# Side-chain swaps in an antibody Fv against a DUF1905 protein

The target is a DUF1905 domain-containing protein from Propionibacteriales.

Target sequence: MEDFSFTAELWQWEAQTTSSWFFVSLPADLADDLRMEAGPPRGFGSIRVEVVIGSSVWKTSVFPSDGTFVLPVKKPVRVKEGIDPGDTVEVSVRPIDD

Starting Fv, numbered sequentially along each chain: VH: QVQLVQSGAEVKKPGASVKVSCKASGYSDDVDLMGWFRQAPGQGLEWIGDIDPEAGETNYNEIFKGKATMTADTSTNTAYMELSSLRSEDTAVYYCSRINIFIAADYWGQGTLVTVSS VL: DIQMTQRPDSLSASVGDRVTMSCKSSQSLYDSRFFGDSLTWYQQKPGQPPKLLIYWASKRFSGVPDRFSGSGSGTDFTFTISSLQPEDIATYYCQNSQNGYITFGQGTKVEIK

The predicted pose of the binder on its target:
């Protein structure tokens, strides 16, 4: 399976003001490539991925949003990598079938 | 498969506390929370709050702040909800449920009846 | 808080009937990031926990029969059972999770004549 690398801005989901969720959005051209590389989508059209940001490597799901996918970036990763909303983040994703 | 198994029914006196447990198996996604809900006899569903077990972050319904305390133990895959200063109107079935933030509460525990009587 | 109002409180219908019920929210549930309304429908049979049927107003959860459907947008939502079956006796709840705050409608109880 191929790795897809990009840069994206970390953003906070505004509709979740009582709980804090943070994402990066995949570029739309990579979203098309990801769909083609991945198997059948899971619930809500999600795709399982392995993610690399800096020294952090973990498995999660990307979810359809705004014509592409969004990747959740949880607090342990944000603290470890020193990233905040508005920062540009270098990201690598690889679809997995676990 | 995801399973949520709750602790057994409790009978308490007014003023006491109760701690309900919810043991999860198969619970592992970054976007999955453990939610707590209650349902008084013959009544509808009320959301108490939710906890991100991995991060420890909590989100409470305002009416349960100071009443409910949610915690999680990732080493045992068990979430807890403690209710303090129990009153008779706290008599209800209490549910835990996995909440996927992009789907909804998709798996539910069997419920724990808490009865508060003098 | 977003308030959720269901209509009717209860209904009685025959096997095979088309059943509809409504859910109205006090504010729009539309989410521009996901191009959908954050509105969920649950079924609860007596003595059982709720069961997820519909999410994002119209998406059927895995394993949910085709006779269950949801529609609507903004503040006005409808849940439909196209051909009522005996096992569909339950109370149906709508739920909103806008802003991470969960509220439920009061429920619609469905009975068989």
């Amino acid at each position: 399976m191929e790795d897809f690398s990009f840069t994206a801005e970390l953003w906070q989901w505004e509709a979740q003001t009582t709980s804090s969720w943070f994402f990066v959005s995949l570029p739309a051209d990579l979203a098309d490539d990801l769909r083609m590389e991945a198997g059948p989508p899971r619930g809500f059209g999600s795709i399982r991925v392995e993610v690399v940001i800096g020294s952090s490597v973990w498995k999660t799901s990307v979810f359809p949003s705004d014509g592409t996918f969004v990747l959740p970036v949880k607090k342990p990763v944000r603290v470890k990598e020193g990233i905040d909303p508005g920062d540009t983040v270098e990201v690598s994703v690889r679809p997995i079938d676990d | 498969q995801v399973q949520l198994v709750q602790s057994g029914a409790e009978v308490k006196k007014p003023g006491a506390s109760v701690k309900v447990s919810c043991k999860a198996s198969g619970y592992s996604d970054d976007v999955d929370l453990m939610g707590w809900f209650r349902q008084a006899p013959g009544q509808g569903l009320e959301w108490i709050g939710d906890i991100d077990p991995e991060a420890g972050e909590t989100n409470y319904n305002e009416i349960f702040k100071g009443k409910a305390t949610m915690t999680a133990d990732t080493s045992t895959n068990t979430a807890y909800m403690e209710l303090s200063s129990l009153r008779s109107e706290d008599t209800a079935v209490y549910y835990c449920s996995r909440i996927n933030i992009f789907i909804a509460a998709d798996y539910w525990g069997q419920g724990t009846l808490v009865t508060v009587s003098s | 808080d977003i308030q959720m109002t269901q209509r009717p409180d209860s209904l009685s219908a025959s096997v095979g009937d088309r059943v509809t019920m409504s859910c109205k929210s006090s504010q729009s549930l539309y989410d521009s990031r996901f191009f959908g309304d954050s509105l969920t429908w649950y079924q609860q049979k007596p003595g059982q926990p709720p069961k997820l049927l519909i999410y994002w107003a119209s998406k059927r959860f895995s394993g949910v029969p085709d006779r269950f459907s949801g529609s609507g947008s903004g503040t006005d939502f409808t849940f439909t059972i196209s051909s009522l079956q005996p096992e569909d006796i339950a109370t149906y709840y709508c739920q909103n999770s806008q802003n991470g705050y969960i509220t439920f409608g009061q429920g619609t109880k469905v009975e068989i004549k």

All structures and changes in binding described here were computed, and none was checked by experiment.

## Heavy Val31Met and Leu33Phe

Heavy Val31Met and Leu33Phe, both in CDR-H1, were predicted to be damaging. Val31 had rested against target Phe63 and Pro72, whereas methionine only grazed target Lys74. Phe33 kept the leucine's contact with target Trp21. The pose shifted, and heavy Asp29 and Asp30 lost hydrogen bonds to the target, suggesting that the loop could not accommodate both larger side chains.

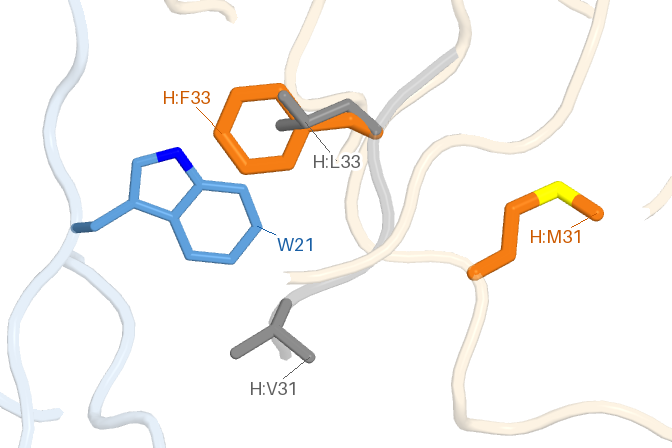
Heavy Val31Met and Leu33Phe near target Trp21, with the old binder laid onto the new pose (old side chains gray, new orange, target blue). These views use one predicted model apiece and draw its polar contacts as dashes; the text counts only contacts that most of the models share.

## Heavy Leu33Tyr and Ile103Glu

Predicted affinity fell with heavy Leu33Tyr and Ile103Glu. Tyrosine still met target Trp21, but in CDR-H3 the glutamate lost the isoleucine's faint contact with target Phe44. Heavy Phe102 and light Trp56 also let go of that ring. A charge may suit this aromatic patch poorly, although the tyrosine could share the blame.

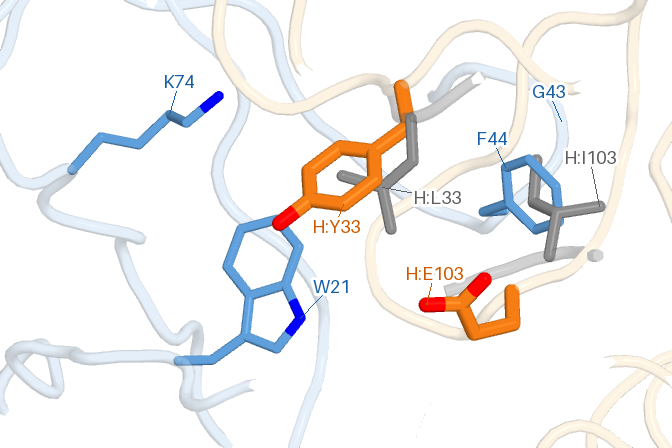
Heavy Leu33Tyr and Ile103Glu with target Trp21, Gly43, Phe44 and Lys74.

## Heavy Ile101Val and light Arg33Asp

Heavy Ile101Val with light Arg33Asp was predicted to be tolerated, and the starting design remained the incumbent. In CDR-H3, the smaller valine still reached target Trp13 and Trp21. In CDR-L1, the charge reversal removed a salt bridge to target Glu14 and a backbone hydrogen bond to target Ser65. Aspartate instead bonded to the backbone of target Glu14 and Ala15, which may have compensated.

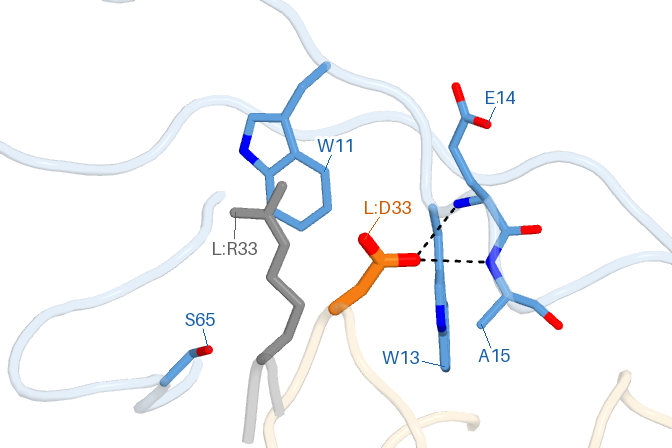
Light Arg33Asp with target Trp11, Trp13, Glu14, Ala15 and Ser65.

## Heavy Ala104Gly and light Gly36Gln

The modelled interface improved with heavy Ala104Gly in CDR-H3 and light Gly36Gln in CDR-L1, and this design became the incumbent. Neither position held a steady target contact before or after, so direct contacts do not explain the gain. Elsewhere, heavy Tyr27 met target Arg48 and light Phe34 met target Trp11, while a few other contacts lapsed. Glycine allows more backbone conformations than other residues, so moving it may have reshaped the loops.

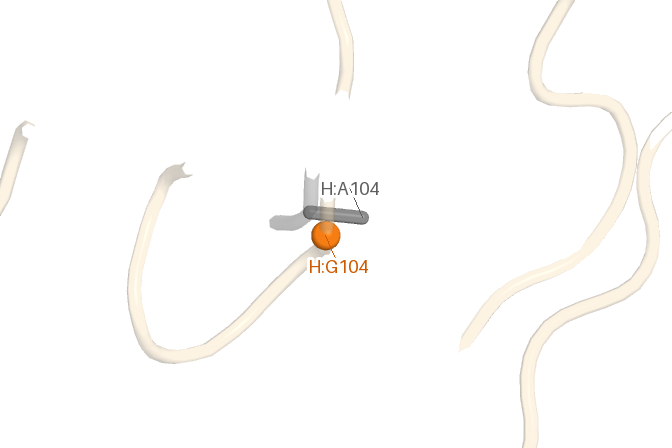
Heavy Ala104Gly, with no target residue close enough to be drawn.

## Heavy Ile101Leu and light Asn99Ile

Swapping in heavy Ile101Leu and light Asn99Ile brought a predicted loss. Leucine preserved the contacts with target Trp13 and Trp21. In CDR-L3, Ile99 touched target Trp13, but its backbone hydrogen bond moved from target Thr18 to Thr17, and light Gly100 lost its bond to target Gln16. The disturbed pairing with this polar target loop is a plausible cause.

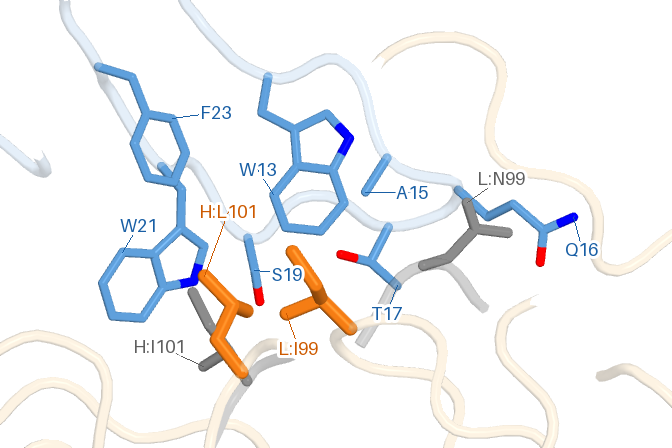
Light Asn99Ile and heavy Ile101Leu with target Trp13, Gln16, Thr17 and Trp21.

## Heavy Phe102Tyr and light Arg33Asp

Heavy Phe102Tyr and light Arg33Asp left predicted affinity about level, so neither was kept. Phe102, in CDR-H3, had touched target Trp13, Phe23, Phe44 and Phe63. Tyrosine retained only the last two but added a hydrogen bond to the backbone of target Pro64. Asp33 held the arginine's contacts with target Trp11 and Trp13 and bonded to the target Glu14 backbone. New polar bonds may have offset the lost packing.

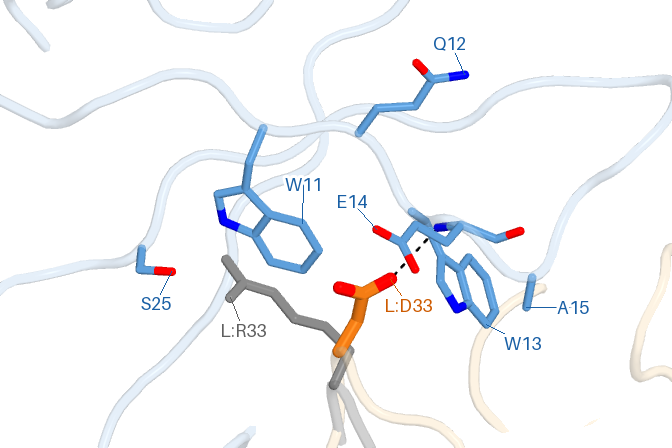
Light Arg33Asp with target Trp11, Trp13, Glu14 and Ala15.

## Heavy Tyr27Pro and light Trp56Ser

Heavy Tyr27Pro in CDR-H1 and light Trp56Ser in CDR-L2 made little predicted difference, and the incumbent stayed. The tyrosine had lain against target Arg48 and hydrogen-bonded to target Ser61, while the tryptophan had touched target Phe44. Neither replacement made a steady contact. Both rings therefore seemed dispensable in this design.

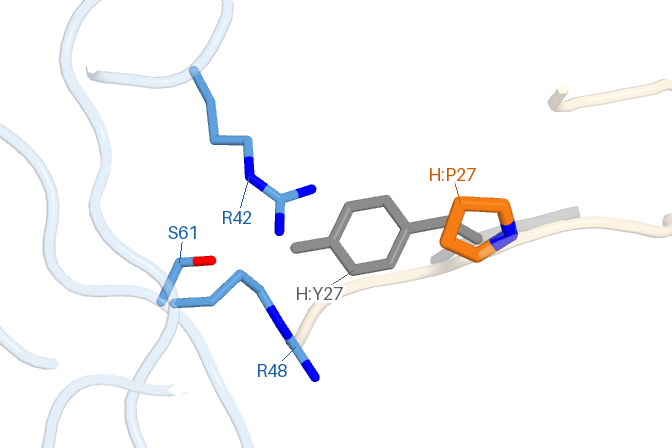
Heavy Tyr27Pro with target Arg42, Arg48 and Ser61.

## Heavy Ile101Phe and light Asp31Tyr, Arg33Met and Gly100Leu

A large predicted loss followed heavy Ile101Phe with light Asp31Tyr, Arg33Met and Gly100Leu. Phe101 still touched target Trp13 and Trp21, and Met33 extended its reach to target Phe23 and Val70. However, Tyr31 in CDR-L1 lacked the aspartate's hydrogen bond to target Trp13, and Leu100 exchanged a backbone bond to target Gln16 for contact with target Ser19. The pose shifted. Added hydrophobic bulk apparently could not replace the polar anchors, though no single swap can be blamed.

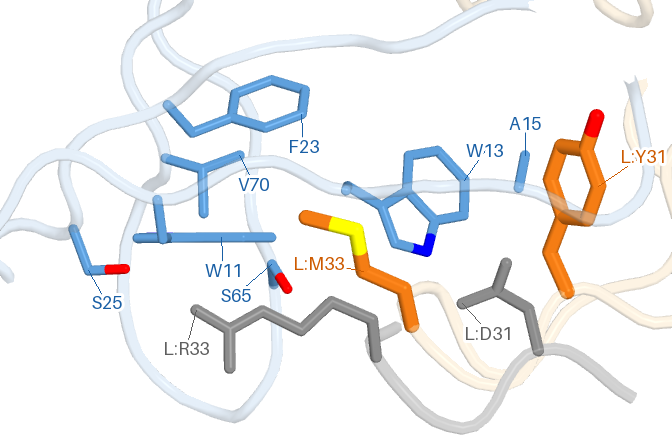
Light Arg33Met and Asp31Tyr with target Trp11, Trp13, Phe23, Ser65 and Val70.

## Heavy Asn100Trp and light Phe34Leu

With heavy Asn100Trp and light Phe34Leu, the modelled interface deteriorated. In CDR-H3, the asparagine had only brushed target Phe63, while tryptophan engaged both that ring and target Phe44. In CDR-L1, leucine kept target Trp13 and Val70 but lost target Trp11 and Phe23. CDR-L3 also dropped its hydrogen bonds to target Gln16 and Thr18. These losses seem to have outweighed the tryptophan's new packing.

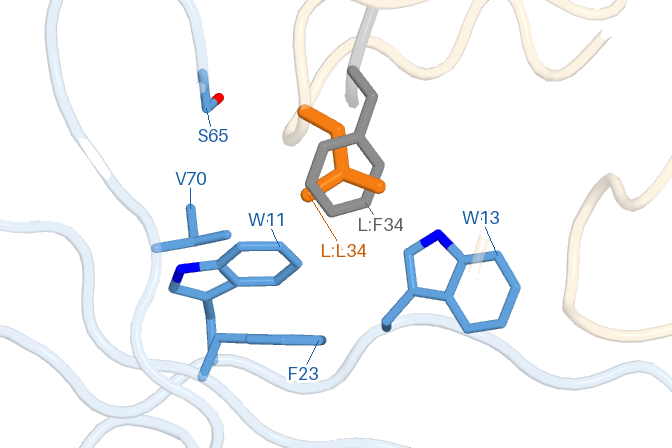
Light Phe34Leu with target Trp11, Trp13, Phe23, Ser65 and Val70.

## Heavy Val31Leu, Leu33Glu, Ile101Thr and Phe102Ala

Heavy Val31Leu, Leu33Glu, Ile101Thr and Phe102Ala were together predicted to be severely damaging. The original residues had covered target Trp13, Trp21, Phe23, Phe44, Phe63 and Pro72. The variant could not be placed reliably, so its contacts are unknown. Introducing a charge, a hydroxyl and a much shorter side chain probably left too little hydrophobic surface facing those rings.

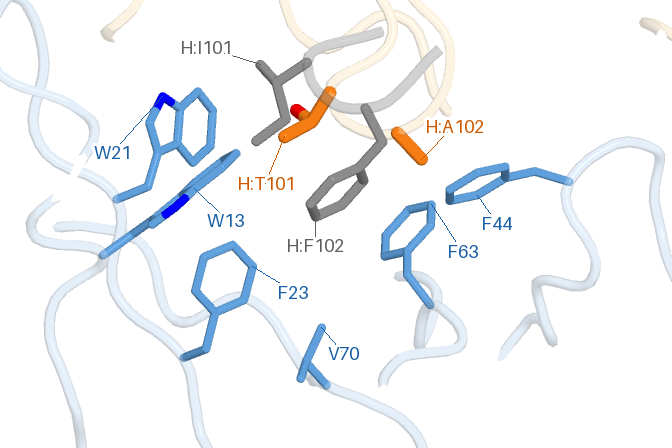
Heavy Phe102Ala and Ile101Thr, laid onto the earlier design's pose, with target Trp13, Trp21, Phe23, Phe44 and Phe63.

## Heavy Ile101Val and Ile103Ser, light Arg33Asp and Ser38Phe

Predicted affinity rose with heavy Ile101Val and Ile103Ser plus light Arg33Asp and Ser38Phe, and all four entered the incumbent. Val101 kept target Trp21 but lost target Trp13, which light Phe38 in CDR-L1 now touched, where serine had made no steady contact. Ser103 remained against target Phe44, and Asp33 again bonded to the backbone of target Glu14 and Ala15. The valine and aspartate had been neutral as an earlier pair, which points toward Phe38 or Ser103, although neither was tested alone.

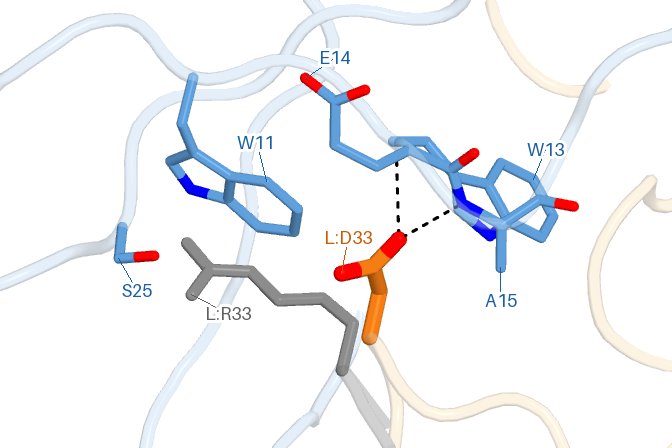
Light Arg33Asp with target Trp11, Trp13, Glu14, Ala15 and Ser25.

## Heavy Phe102Ile

Heavy Phe102Ile alone was predicted to be advantageous and was carried forward. Isoleucine kept target Trp13 and Phe63 while giving up target Phe23. Heavy Asp29 and Val31 gained contact with target Phe63, though light Phe34 and Trp56 lost some packing. A compact, branched hydrophobe may have let CDR-H1 settle closer while still covering the target's rings.

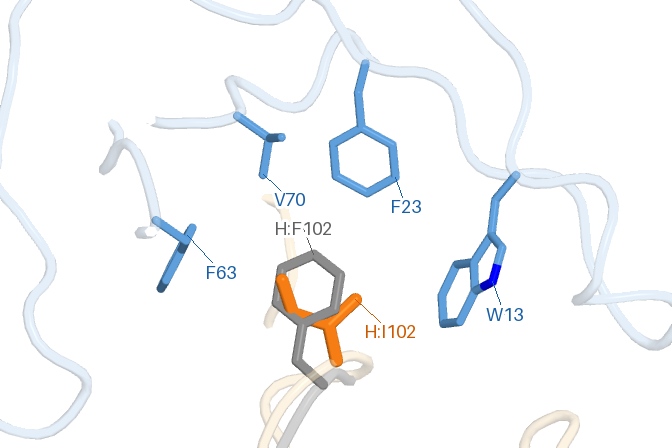
Heavy Phe102Ile with target Trp13, Phe23, Phe63 and Val70.

## Heavy Asp30Tyr and Gly104Leu, light Asp33Ser and Tyr55Ser

Combining heavy Asp30Tyr and Gly104Leu with light Asp33Ser and Tyr55Ser sharply lowered predicted affinity. In CDR-H1, Asp30 had hydrogen-bonded to target Trp58 and Thr60 and touched target Pro72 and Lys74, but tyrosine only leaned on Thr60. Ser33 lost the bonds to the target Glu14 and Ala15 backbone, and framework Ser55 lost the bond to the target Phe44 backbone. Leu104 made fuller contact with that phenylalanine, yet the pose shifted. Removing hydrogen bonds at three separate sites probably cost far more than the leucine returned.

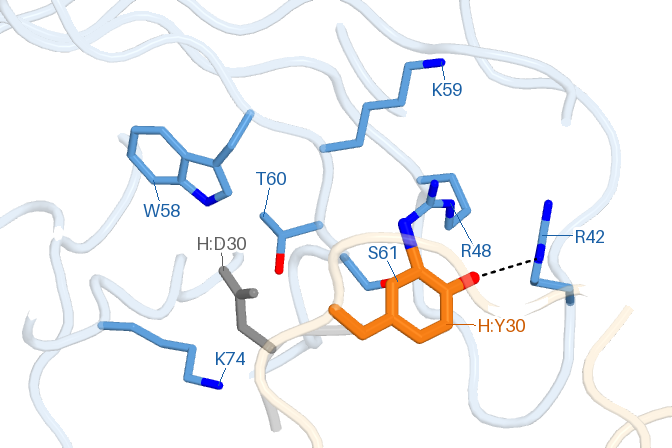
Heavy Asp30Tyr with target Trp58, Thr60 and Lys74.

## Heavy Asp106Gly

Heavy Asp106Gly in CDR-H3 was predicted to be tolerated, but was not kept. Aspartate had rested against target Phe44, which glycine scarcely reached. Several other binder residues surrounded that ring, perhaps making this contact redundant.

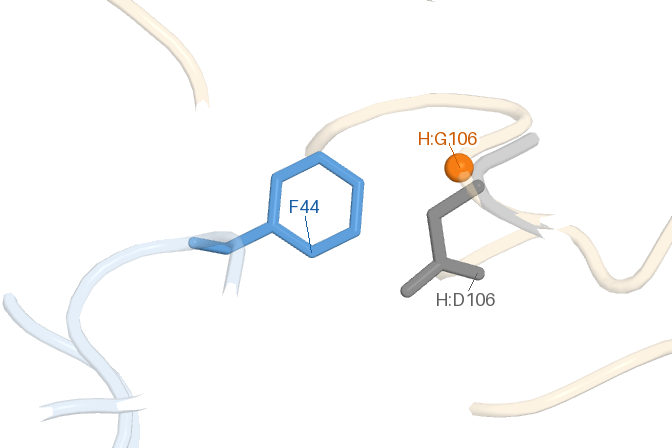
Heavy Asp106Gly with target Phe44.

## Light Phe35Ser

Light Phe35Ser in CDR-L1 gave neither a predicted gain nor a loss, leaving the incumbent in place. Phenylalanine had touched only target Asp66, and serine made no steady contact. A ring beside a charged loop residue evidently contributed little.

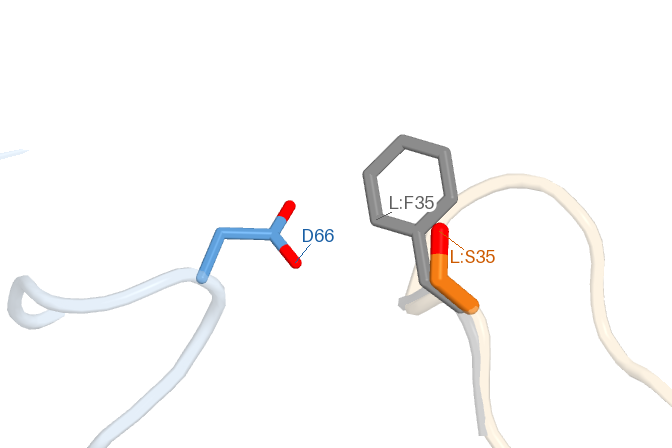
Light Phe35Ser with target Asp66.

## What the target wants from a binder

The best design carried heavy Ile101Val, Phe102Ile, Ile103Ser and Ala104Gly with light Arg33Asp, Gly36Gln and Ser38Phe. Its predicted binding was far better than the start's, and its interface was modelled with confidence.

Final Fv: VH: QVQLVQSGAEVKKPGASVKVSCKASGYSDDVDLMGWFRQAPGQGLEWIGDIDPEAGETNYNEIFKGKATMTADTSTNTAYMELSSLRSEDTAVYYCSRINVISGADYWGQGTLVTVSS VL: DIQMTQRPDSLSASVGDRVTMSCKSSQSLYDSDFFQDFLTWYQQKPGQPPKLLIYWASKRFSGVPDRFSGSGSGTDFTFTISSLQPEDIATYYCQNSQNGYITFGQGTKVEIK

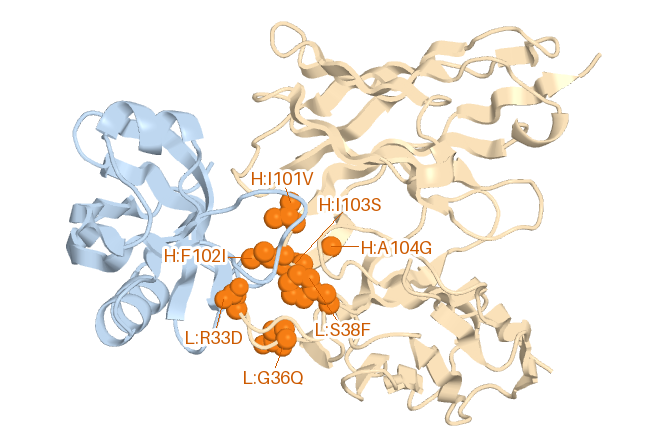
The final complex, with the target pale blue, the binder pale orange and side chains that differ from the start as orange spheres.

The predictions favor compact hydrophobes at heavy Val31, Leu33, Val101 and Ile102, facing target Trp13, Trp21, Phe23 and Phe63. On the light chain, they favor rings at Phe34 and Phe38 beside target Trp13, and at Tyr55 against target Phe44. Of these preferences, only Ile102 was established by a single swap.

Around that core, the models favor well-placed polar groups. Heavy Asp29 and Asp52 formed salt bridges with target Arg48 and Lys74, and heavy Asp30 bonded to target Trp58. Light Asp31, Asp33, Asn99 and Gly100 held the target loop from Trp13 to Thr18. Heavy Asp106 and light Phe35 appeared freer to vary, as did heavy Tyr27 and light Trp56 in an earlier incumbent.

The predictions argue against combinations that enlarge heavy positions 31 and 33, put glutamate against the target's aromatic patch, or trade hydrogen bonds for bulk.